# Substitutions in a nanobody designed against a WYL domain-containing protein

Target, a WYL domain-containing protein from Bacteroidota: MPFNKEASIRYMIIDSCLTDRYKPFPSIFDLMEKCEVRLGKQFSVSTIQKDIKAMKEDEELGYMAPIRYSRSEDGYYYADENYTIKKVPLNSDEIESLEFAAGIL

Starting nanobody (VHH): QVQLQESGGGLVQAGGSLRLSCAASGSTSSIDAVGWYRQAPGKLRELVAAILNSGEPLYADSVKGRFTISRDNAKNTVYLQMNSLKAEDTAVYYCNASYDDGGIDIQYWGQGTQVTVSS

This is the structural model for those sequences.
């Protein structure tokens, strides 16, 4: 049974926003909108905030993503411009979620 | 399990001010964020402002500098002070309370209050 597949898909969508060179520095509002458009349902600010925190800090996920917030640009970015969660080793459930998210994106 | 009651909407002239209130009751201890969404006719409902359990406020770019969100924890009430109102602020404003329970997005909505800004 896949664990929290929807959250894993949201992580991929957030990653796609953080790596998008056309629209750098997405705000929390931009991330919420992209998740809604891609998944067809609205997500609360609470959920997106926890996703960002999980991507940064959740040792079981293992991303330990270098997500920072820029006060001058009013948005999030990866401190390492070449970073993506796609480079992090994944278990079988995460691999399935990555393949699904790639089909949406 | 959480009930939200909005008040404070109405008709106001451009440049004017309104203060919206959202009183929460029920099982409120788990709530992570309270905020205001708005929906104009023919448009998607959009987040306007939110206040996190930490006290950190968040604002949409379209309202920064004009709207202020605040919380009175003793009254379980969240306020949206709306200043320098413009015609484009005309919408139904909905209070939203949310928390994420183990990856499940839990949200509660008020019934909405109409704000109409005339010129």
């Amino acid at each position: 049974m896949p664990f929290n597949k929807e959250a894993s898909i949201r992580y991929m969508i957030i990653d796609s926003c953080l790596t998008d060179r056309y629209k750098p520095f997405p705000s929390i509002f931009d991330l919420m909108e992209k998740c809604e458009v891609r998944l067809g349902k609205q997500f609360s600010v609470s959920t997106i905030q926890k996703d960002i925190k999980a991507m940064k800090e959740d040792e079981e996920l293992g991303y330990m993503a270098p997500i920072r917030y820029s006060r001058s640009e009013d948005g999030y970015y990866y401190a390492d411009e070449n970073y993506t969660i796609k480079k992090v080793p994944l278990n079988s459930d995460e691999i399935e979620s990555l393949e699904f998210a790639a089909g949406i994106l | 399990q959480v009930q939200l009651q909005e008040s404070g909407g109405g008709l106001v002239q451009a440049g004017g001010s309104l203060r919206l209130s959202c009183a929460a009751s029920g099982s409120t201890s788990s709530i992570d964020a309270v905020g205001w969404y708005r929906q104009a006719p023919g448009k998607l409902r959009e987040l306007v402002a939110a206040i996190l359990n930490s006290g950190e406020p968040l604002y949409a770019d379209s309202v920064k500098g004009r709207f202020t969100i605040s919380r009175d924890n003793a009254k379980n009430t969240v306020y949206l002070q709306m200043n320098s109102l413009k015609a484009e602020d005309t919408a139904v404003y909905y209070c939203n309370a949310s928390y994420d329970d183990g990856g499940i997005d839990i949200q509660y909505w008020g019934q909405g209050t109409q704000v109409t800004v005339s010129s």

The site centered on the target's Gln42–Ser44 loop and the following helix, extending to Phe29, Met32 and Asp74. Nanobody CDR3 supplied polar contacts along the loop and helix, while CDR2 and framework residues Leu47 and Ala60 covered Phe29. In the framework, Tyr37 hydrogen-bonded to target Gln42, and Lys64 formed a salt bridge with target Asp74.

All structures and outcomes here were computed, and none was measured. Numbering is sequential along each chain. Every substitution was in the nanobody, and each variant was compared with its parent, the best design up to that point.

## Q107S

Gln107 in CDR3 hydrogen-bonded to target Gln42 and rested against Ser44. With serine there, the variant ranked far worse and could not be placed reliably on the target. Serine was probably too short to reach Gln42.

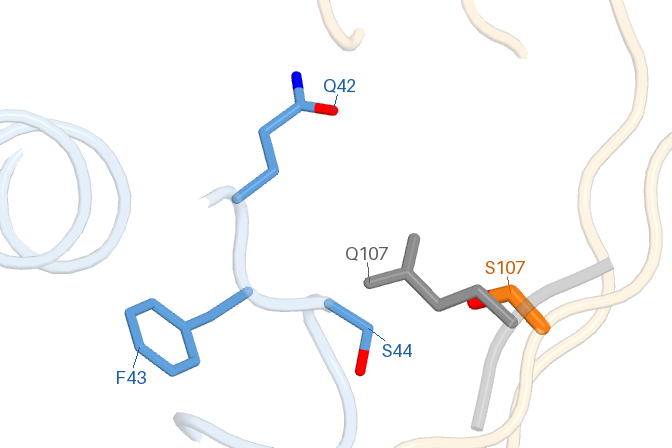
Q107S near target Gln42, Phe43 and Ser44, with the old side chain gray, the new one orange and target residues blue. Throughout, dashed lines are the polar contacts of just the one model drawn; the text follows the consensus of the predictions, so the two can differ.

## D100A

Asp100 in CDR3 lay against target Thr47 and Lys50, hydrogen-bonding to Thr47 and, through its backbone, to Lys50. The ranking was essentially unchanged, and the parent was retained. Alanine kept the backbone bond and contacted Ser46 and Thr47, suggesting that the carboxylate was dispensable here.

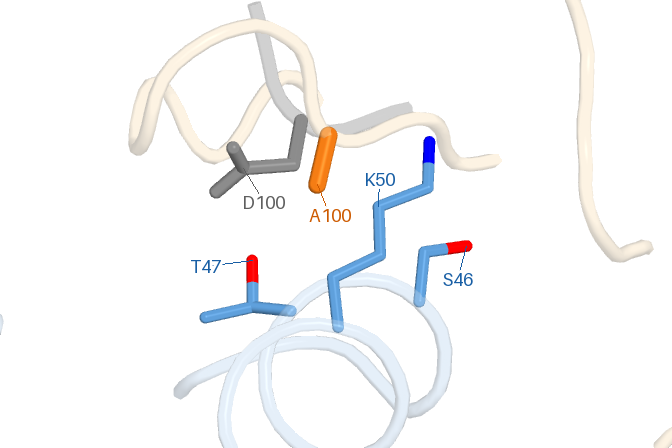
D100A with target Ser46, Thr47 and Lys50.

## L58T

Leu58 in CDR2 sat against target Phe29. Threonine was disfavored by the calculation, and the binding mode became uncertain. A shorter, more polar side chain presumably covered the aromatic ring less well.

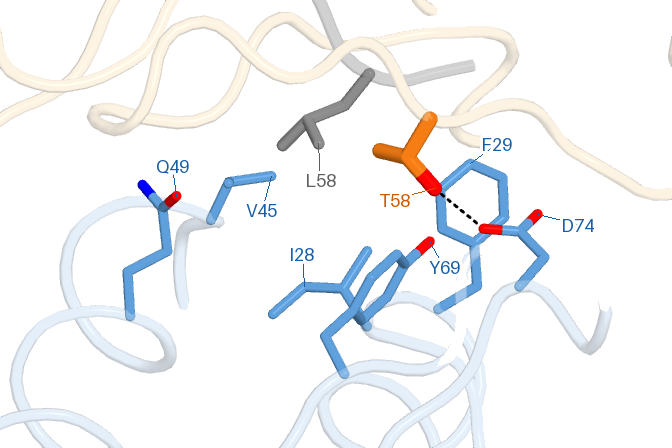
L58T with target residues including Ile28, Phe29 and Val45.

## L52W and G102R

Leu52 in CDR2 contacted target Gln49, while Gly102 in CDR3 only grazed Asn4. The modelled interaction got stronger, and this variant became the parent. Trp52 spread across Val45, Ser46 and Gln49, and nanobody Tyr37 gained packing against Gln42; Arg102 remained marginal. The broad indole was the likelier contributor, although the pair did not separate the two effects.

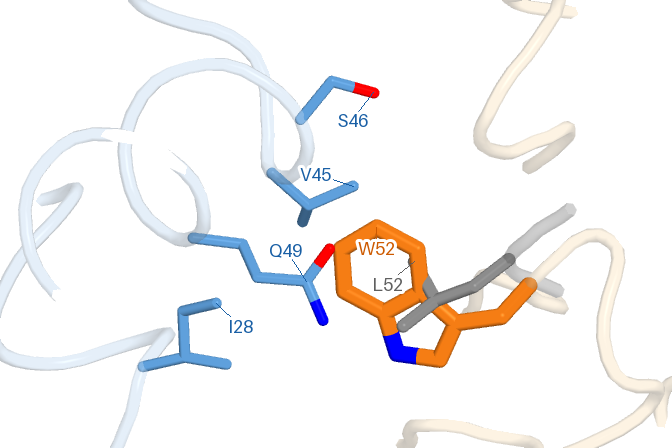
L52W with target Ile28, Val45, Ser46 and Gln49.

## S98Y and D100Q

Ser98 in CDR3 hydrogen-bonded to target Ser46 through both side chain and backbone, and Asp100 engaged Thr47 and Lys50. The double substitution ranked far worse, with no dependable model of the complex. Tyrosine may have crowded the start of the helix, but Gln100 could also have been responsible.

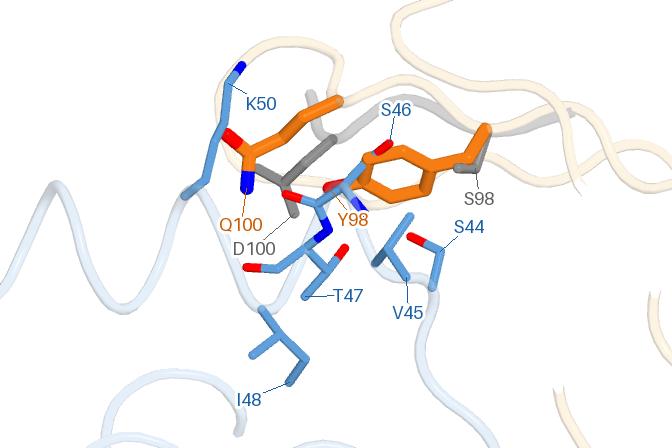
S98Y and D100Q laid onto the parent's pose, near target Ser44, Ser46, Thr47 and Lys50.

## L58F

In this parent, Leu58 contacted both Ile28 and Phe29 of the target. Phenylalanine made the modelled interaction much weaker. It reached the same residues, but nanobody Tyr37 lost its packing against Gln42. The rigid ring may have shifted the nanobody, though the contacts hardly explained so large a drop.

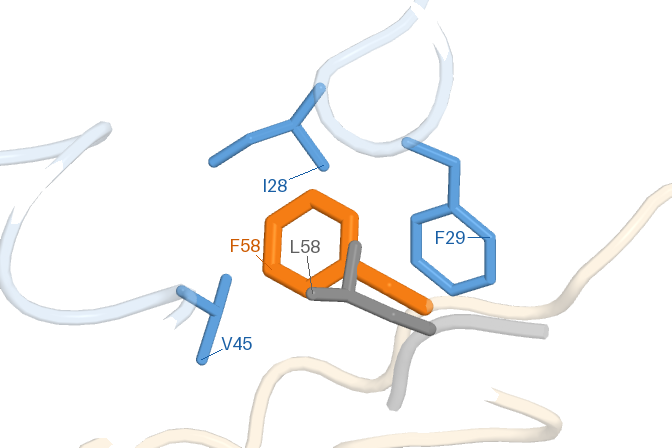
L58F with target Ile28, Phe29 and Val45.

## R102L

Arg102 had only a glancing contact with target Asn4. The leucine variant ranked level with the parent, which was kept. Leu102 made no consistent target contact, so the arginine appeared to add little, pointing to Trp52 as the source of the earlier gain.

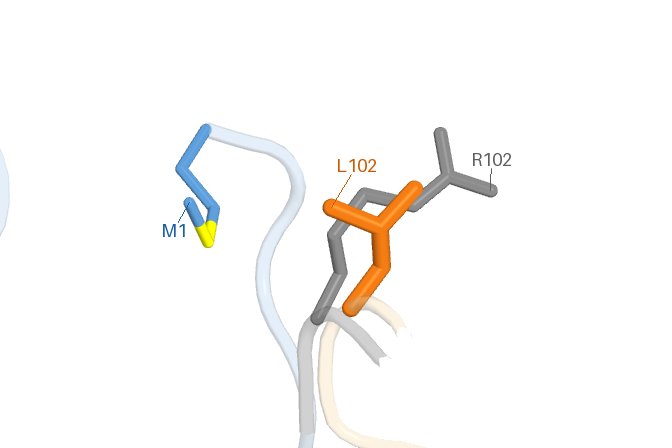
R102L with target Met1.

## W52L and R102Y

Trp52 covered target Val45, Ser46 and Gln49, while Arg102 brushed Asn4. The calculation strongly disfavored this pair. Leu52 retained only Gln49, and Tyr102 stayed peripheral. Lost coverage of the helix was the most plausible cause, though a penalty from tyrosine was not excluded.

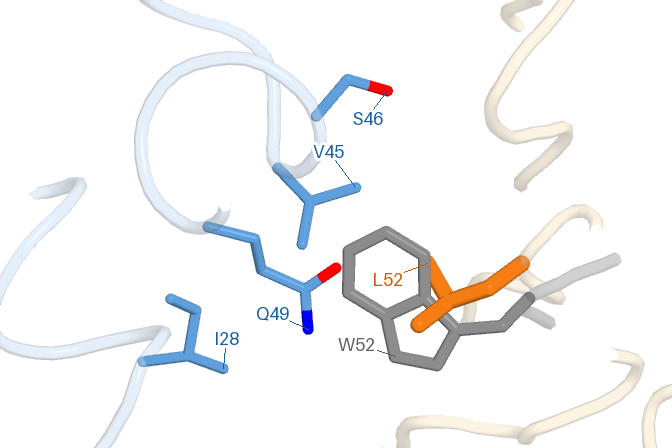
W52L with target Ile28, Val45, Ser46 and Gln49.

## S98N

Ser98 was hydrogen-bonded to target Ser46. Asparagine ranked better and was carried forward. It kept a hydrogen bond to Ser46 and added packing against Ser44. Elsewhere, nanobody Asp100 gained a salt bridge with Lys50, while nanobody Asp32 and Asp105 lost contact with Ser46 and Phe43, respectively. The slightly longer amide probably fitted this polar spot more fully.

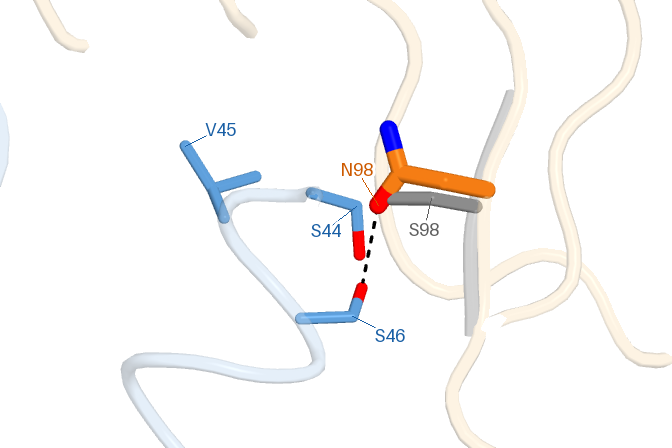
S98N with target Ser44, Val45 and Ser46.

## L58P

Leu58 still rested on target Ile28 and Phe29. With proline, the ranking fell sharply and no well-defined complex emerged. Proline offers less hydrophobic reach and constrains the backbone, either of which could have disturbed this patch.

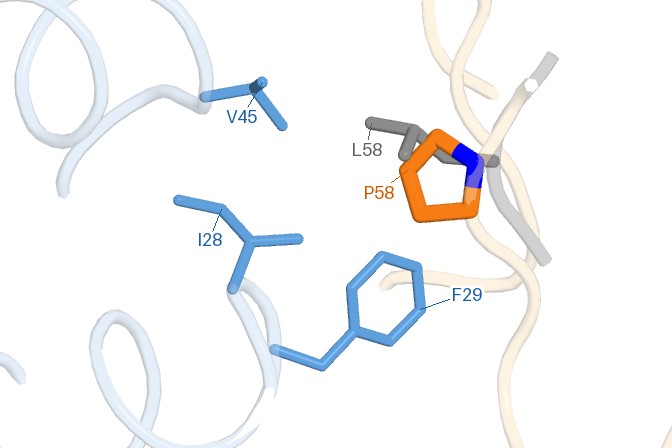
L58P with target Ile28, Phe29 and Val45.

## L58F with Asn98 present

Phenylalanine again replaced the leucine contacting target Ile28 and Phe29, now in the Asn98 parent. The modelled interaction got weaker. Phe58 touched Phe29 but no longer Ile28, suggesting that the patch suited leucine's shape rather than hydrophobic bulk in general.

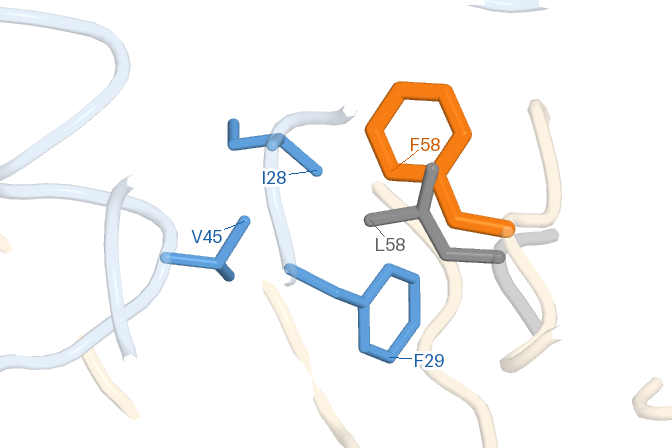
L58F in the Asn98 parent, with target Ile28, Phe29 and Val45.

## Y59V and N98M

Tyr59 in CDR2 skimmed target Phe29, while Asn98 contacted Ser44 and hydrogen-bonded to Ser46. This variant ranked far worse, and its placement was unreliable. Methionine could not reproduce the amide's hydrogen bonding, but valine might also have unsettled CDR2.

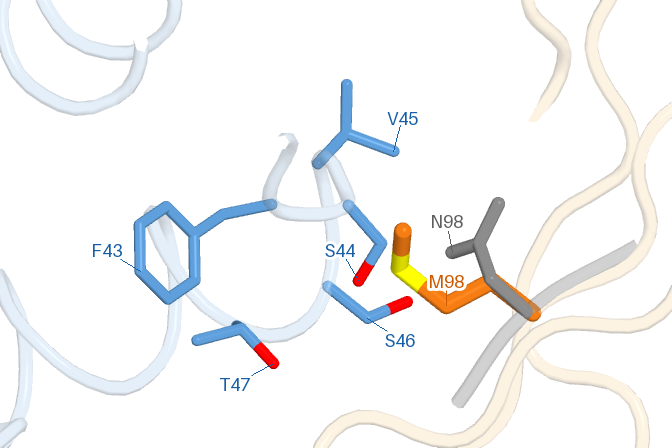
N98M laid onto the parent's pose, near target Ser44, Val45, Ser46 and Thr47.

## Q107E

Gln107 was bonded to target Gln42 and lay against Ser44. Glutamate, despite its similar shape, was strongly disfavored and left the binding mode unresolved. Losing the amide's hydrogen-bond donor, or adding negative charge near nanobody Asp105, could have accounted for this.

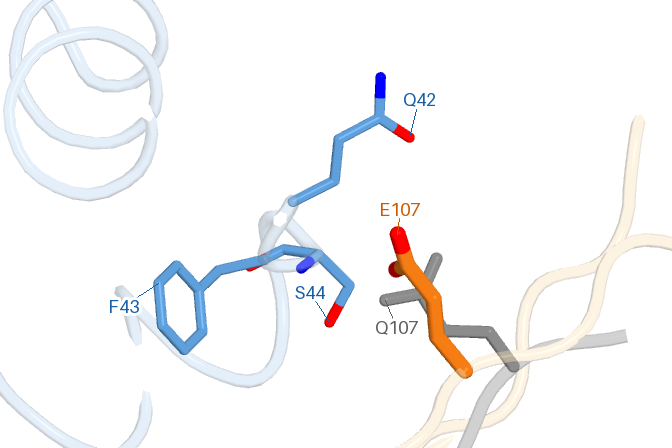
Q107E with target Gln42, Phe43 and Ser44.

## Q107I

Isoleucine next replaced the glutamine facing target Gln42 and Ser44. The variant ranked far below the parent, without a trustworthy pose. A branched hydrocarbon cannot hydrogen-bond to Gln42 and was probably a poor match for this polar loop.

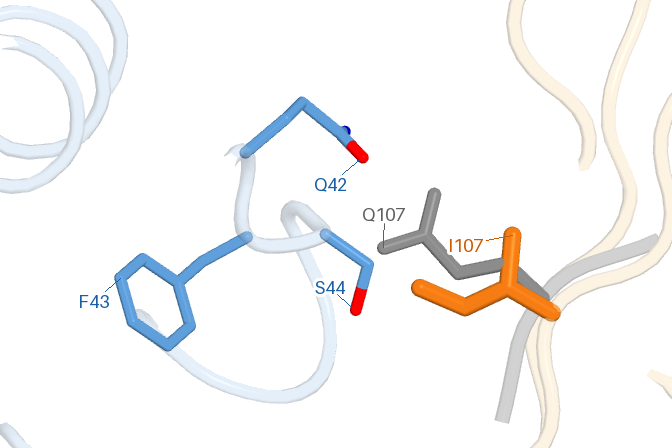
Q107I laid onto the parent's pose, near target Gln42, Phe43 and Ser44.

## G103N

Gly103 in CDR3 made only slight contact with target Asn4. The calculation favored asparagine, and the variant became the parent. Asn103 settled against Asn4 and hydrogen-bonded to Lys50, while nanobody Asp100 lost its Ser46 contact and its Lys50 salt bridge. The new contacts apparently outweighed those losses.

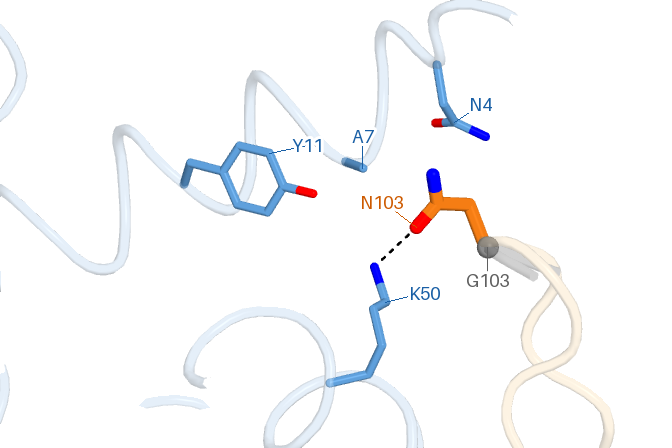
G103N with target Asn4, Ala7, Tyr11 and Lys50.

## Y99N and Q107L

Tyr99 in CDR3 lay at the fringe of target Ser46, and Gln107 engaged Gln42 and Ser44. Together the substitutions ranked far worse and gave no reliable complex. Loss of the glutamine was a likely cause given the earlier variants, but the effect of Asn99 was not isolated.

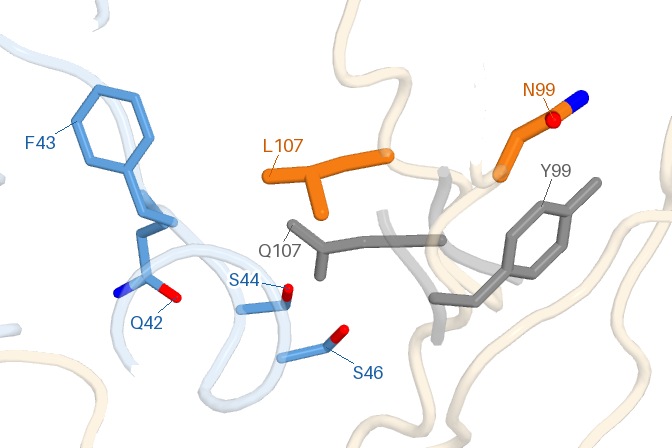
Q107L and Y99N with target Gln42, Phe43, Ser44 and Ser46.

## Y59F

Tyr59 touched target Phe29 only lightly. Removing its hydroxyl made no appreciable difference to the ranking, and tyrosine was retained. Phe59 kept the same marginal contact, implying little role for the hydroxyl at the interface.

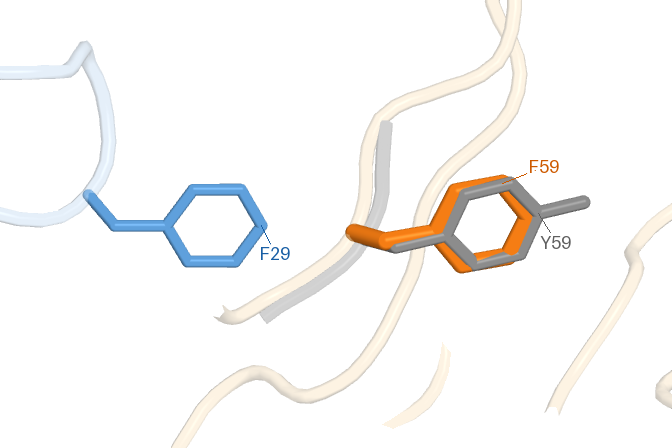
Y59F with target Phe29.

## N98F and N103K

Asn98 contacted target Ser44 and hydrogen-bonded to the side chain and backbone of Ser46; Asn103 contacted Asn4 and bonded to Lys50. Replacing both was heavily disfavored, and the nanobody's position became uncertain. Phenylalanine lacked the polar group for Ser46, and lysine may have repelled Lys50, so either could have been at fault.

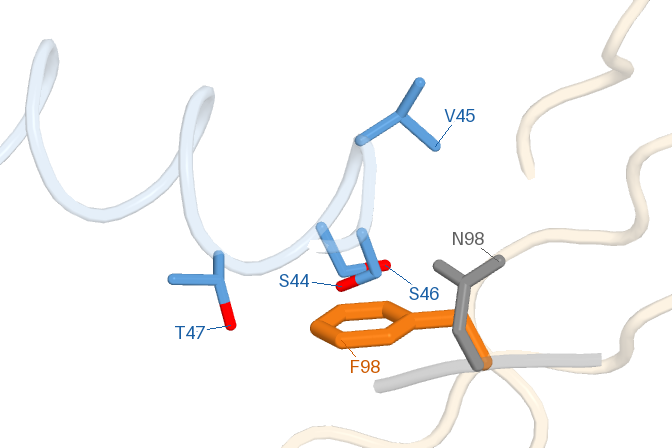
N98F laid onto the parent's pose, near target Ser44, Val45, Ser46 and Thr47.

## N103Y

Asn103 linked target Asn4 and Lys50. With tyrosine, the modelled interaction got much weaker. The ring contacted Pro2 instead, and nanobody Tyr37 lost its packing against Gln42. Tyrosine was probably too large to occupy the asparagine's place beside Lys50.

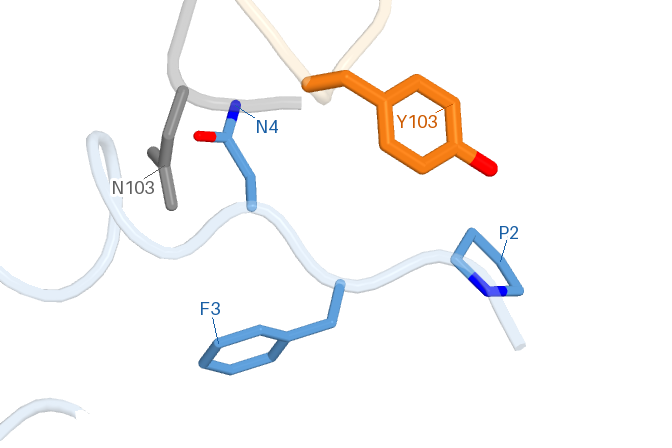
N103Y with target Pro2, Phe3 and Asn4, the parent nanobody laid onto the new pose.

## Final design

The best design carried L52W, S98N, G102R and G103N. It ranked far better than the starting nanobody, and its interface was predicted with confidence.

Final nanobody: QVQLQESGGGLVQAGGSLRLSCAASGSTSSIDAVGWYRQAPGKLRELVAAIWNSGEPLYADSVKGRFTISRDNAKNTVYLQMNSLKAEDTAVYYCNANYDDRNIDIQYWGQGTQVTVSS

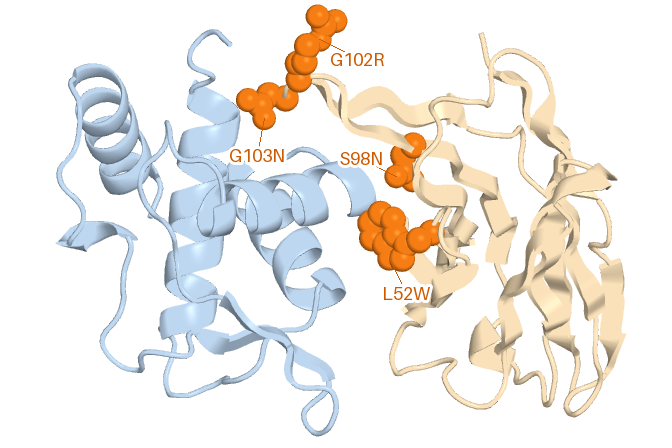
The final complex, with the target pale blue, the nanobody pale orange and side chains differing from the start as orange spheres.

## What the predictions favored at this site

Along the target's loop and helix, the predictions favored neutral amides of suitable length: nanobody Gln107 against Gln42 and Ser44, Asn98 against Ser44 and Ser46, and Asn103 between Asn4 and Lys50. Beside this polar region, they favored hydrophobic side chains of particular shapes: Leu58 on Ile28 and Phe29, and most likely the broad ring of Trp52 over Val45, Ser46 and Gln49.

Nanobody Asp105, bonded to Ser44 and Thr47, also formed part of the interface, as did framework Tyr37, Leu47, Ala60 and Lys64. None was varied, nor was Asp61, which lay near the like-charged target Asp74. Ala100, Leu102 and Phe59 were each tolerated in the parent tested.

The calculations argued against shortening, charging or removing the polarity of Gln107, against threonine, proline or phenylalanine at position 58, and against tyrosine at position 103. Bulky or nonpolar residues at position 98 also appeared best avoided, although they were only tested alongside other substitutions.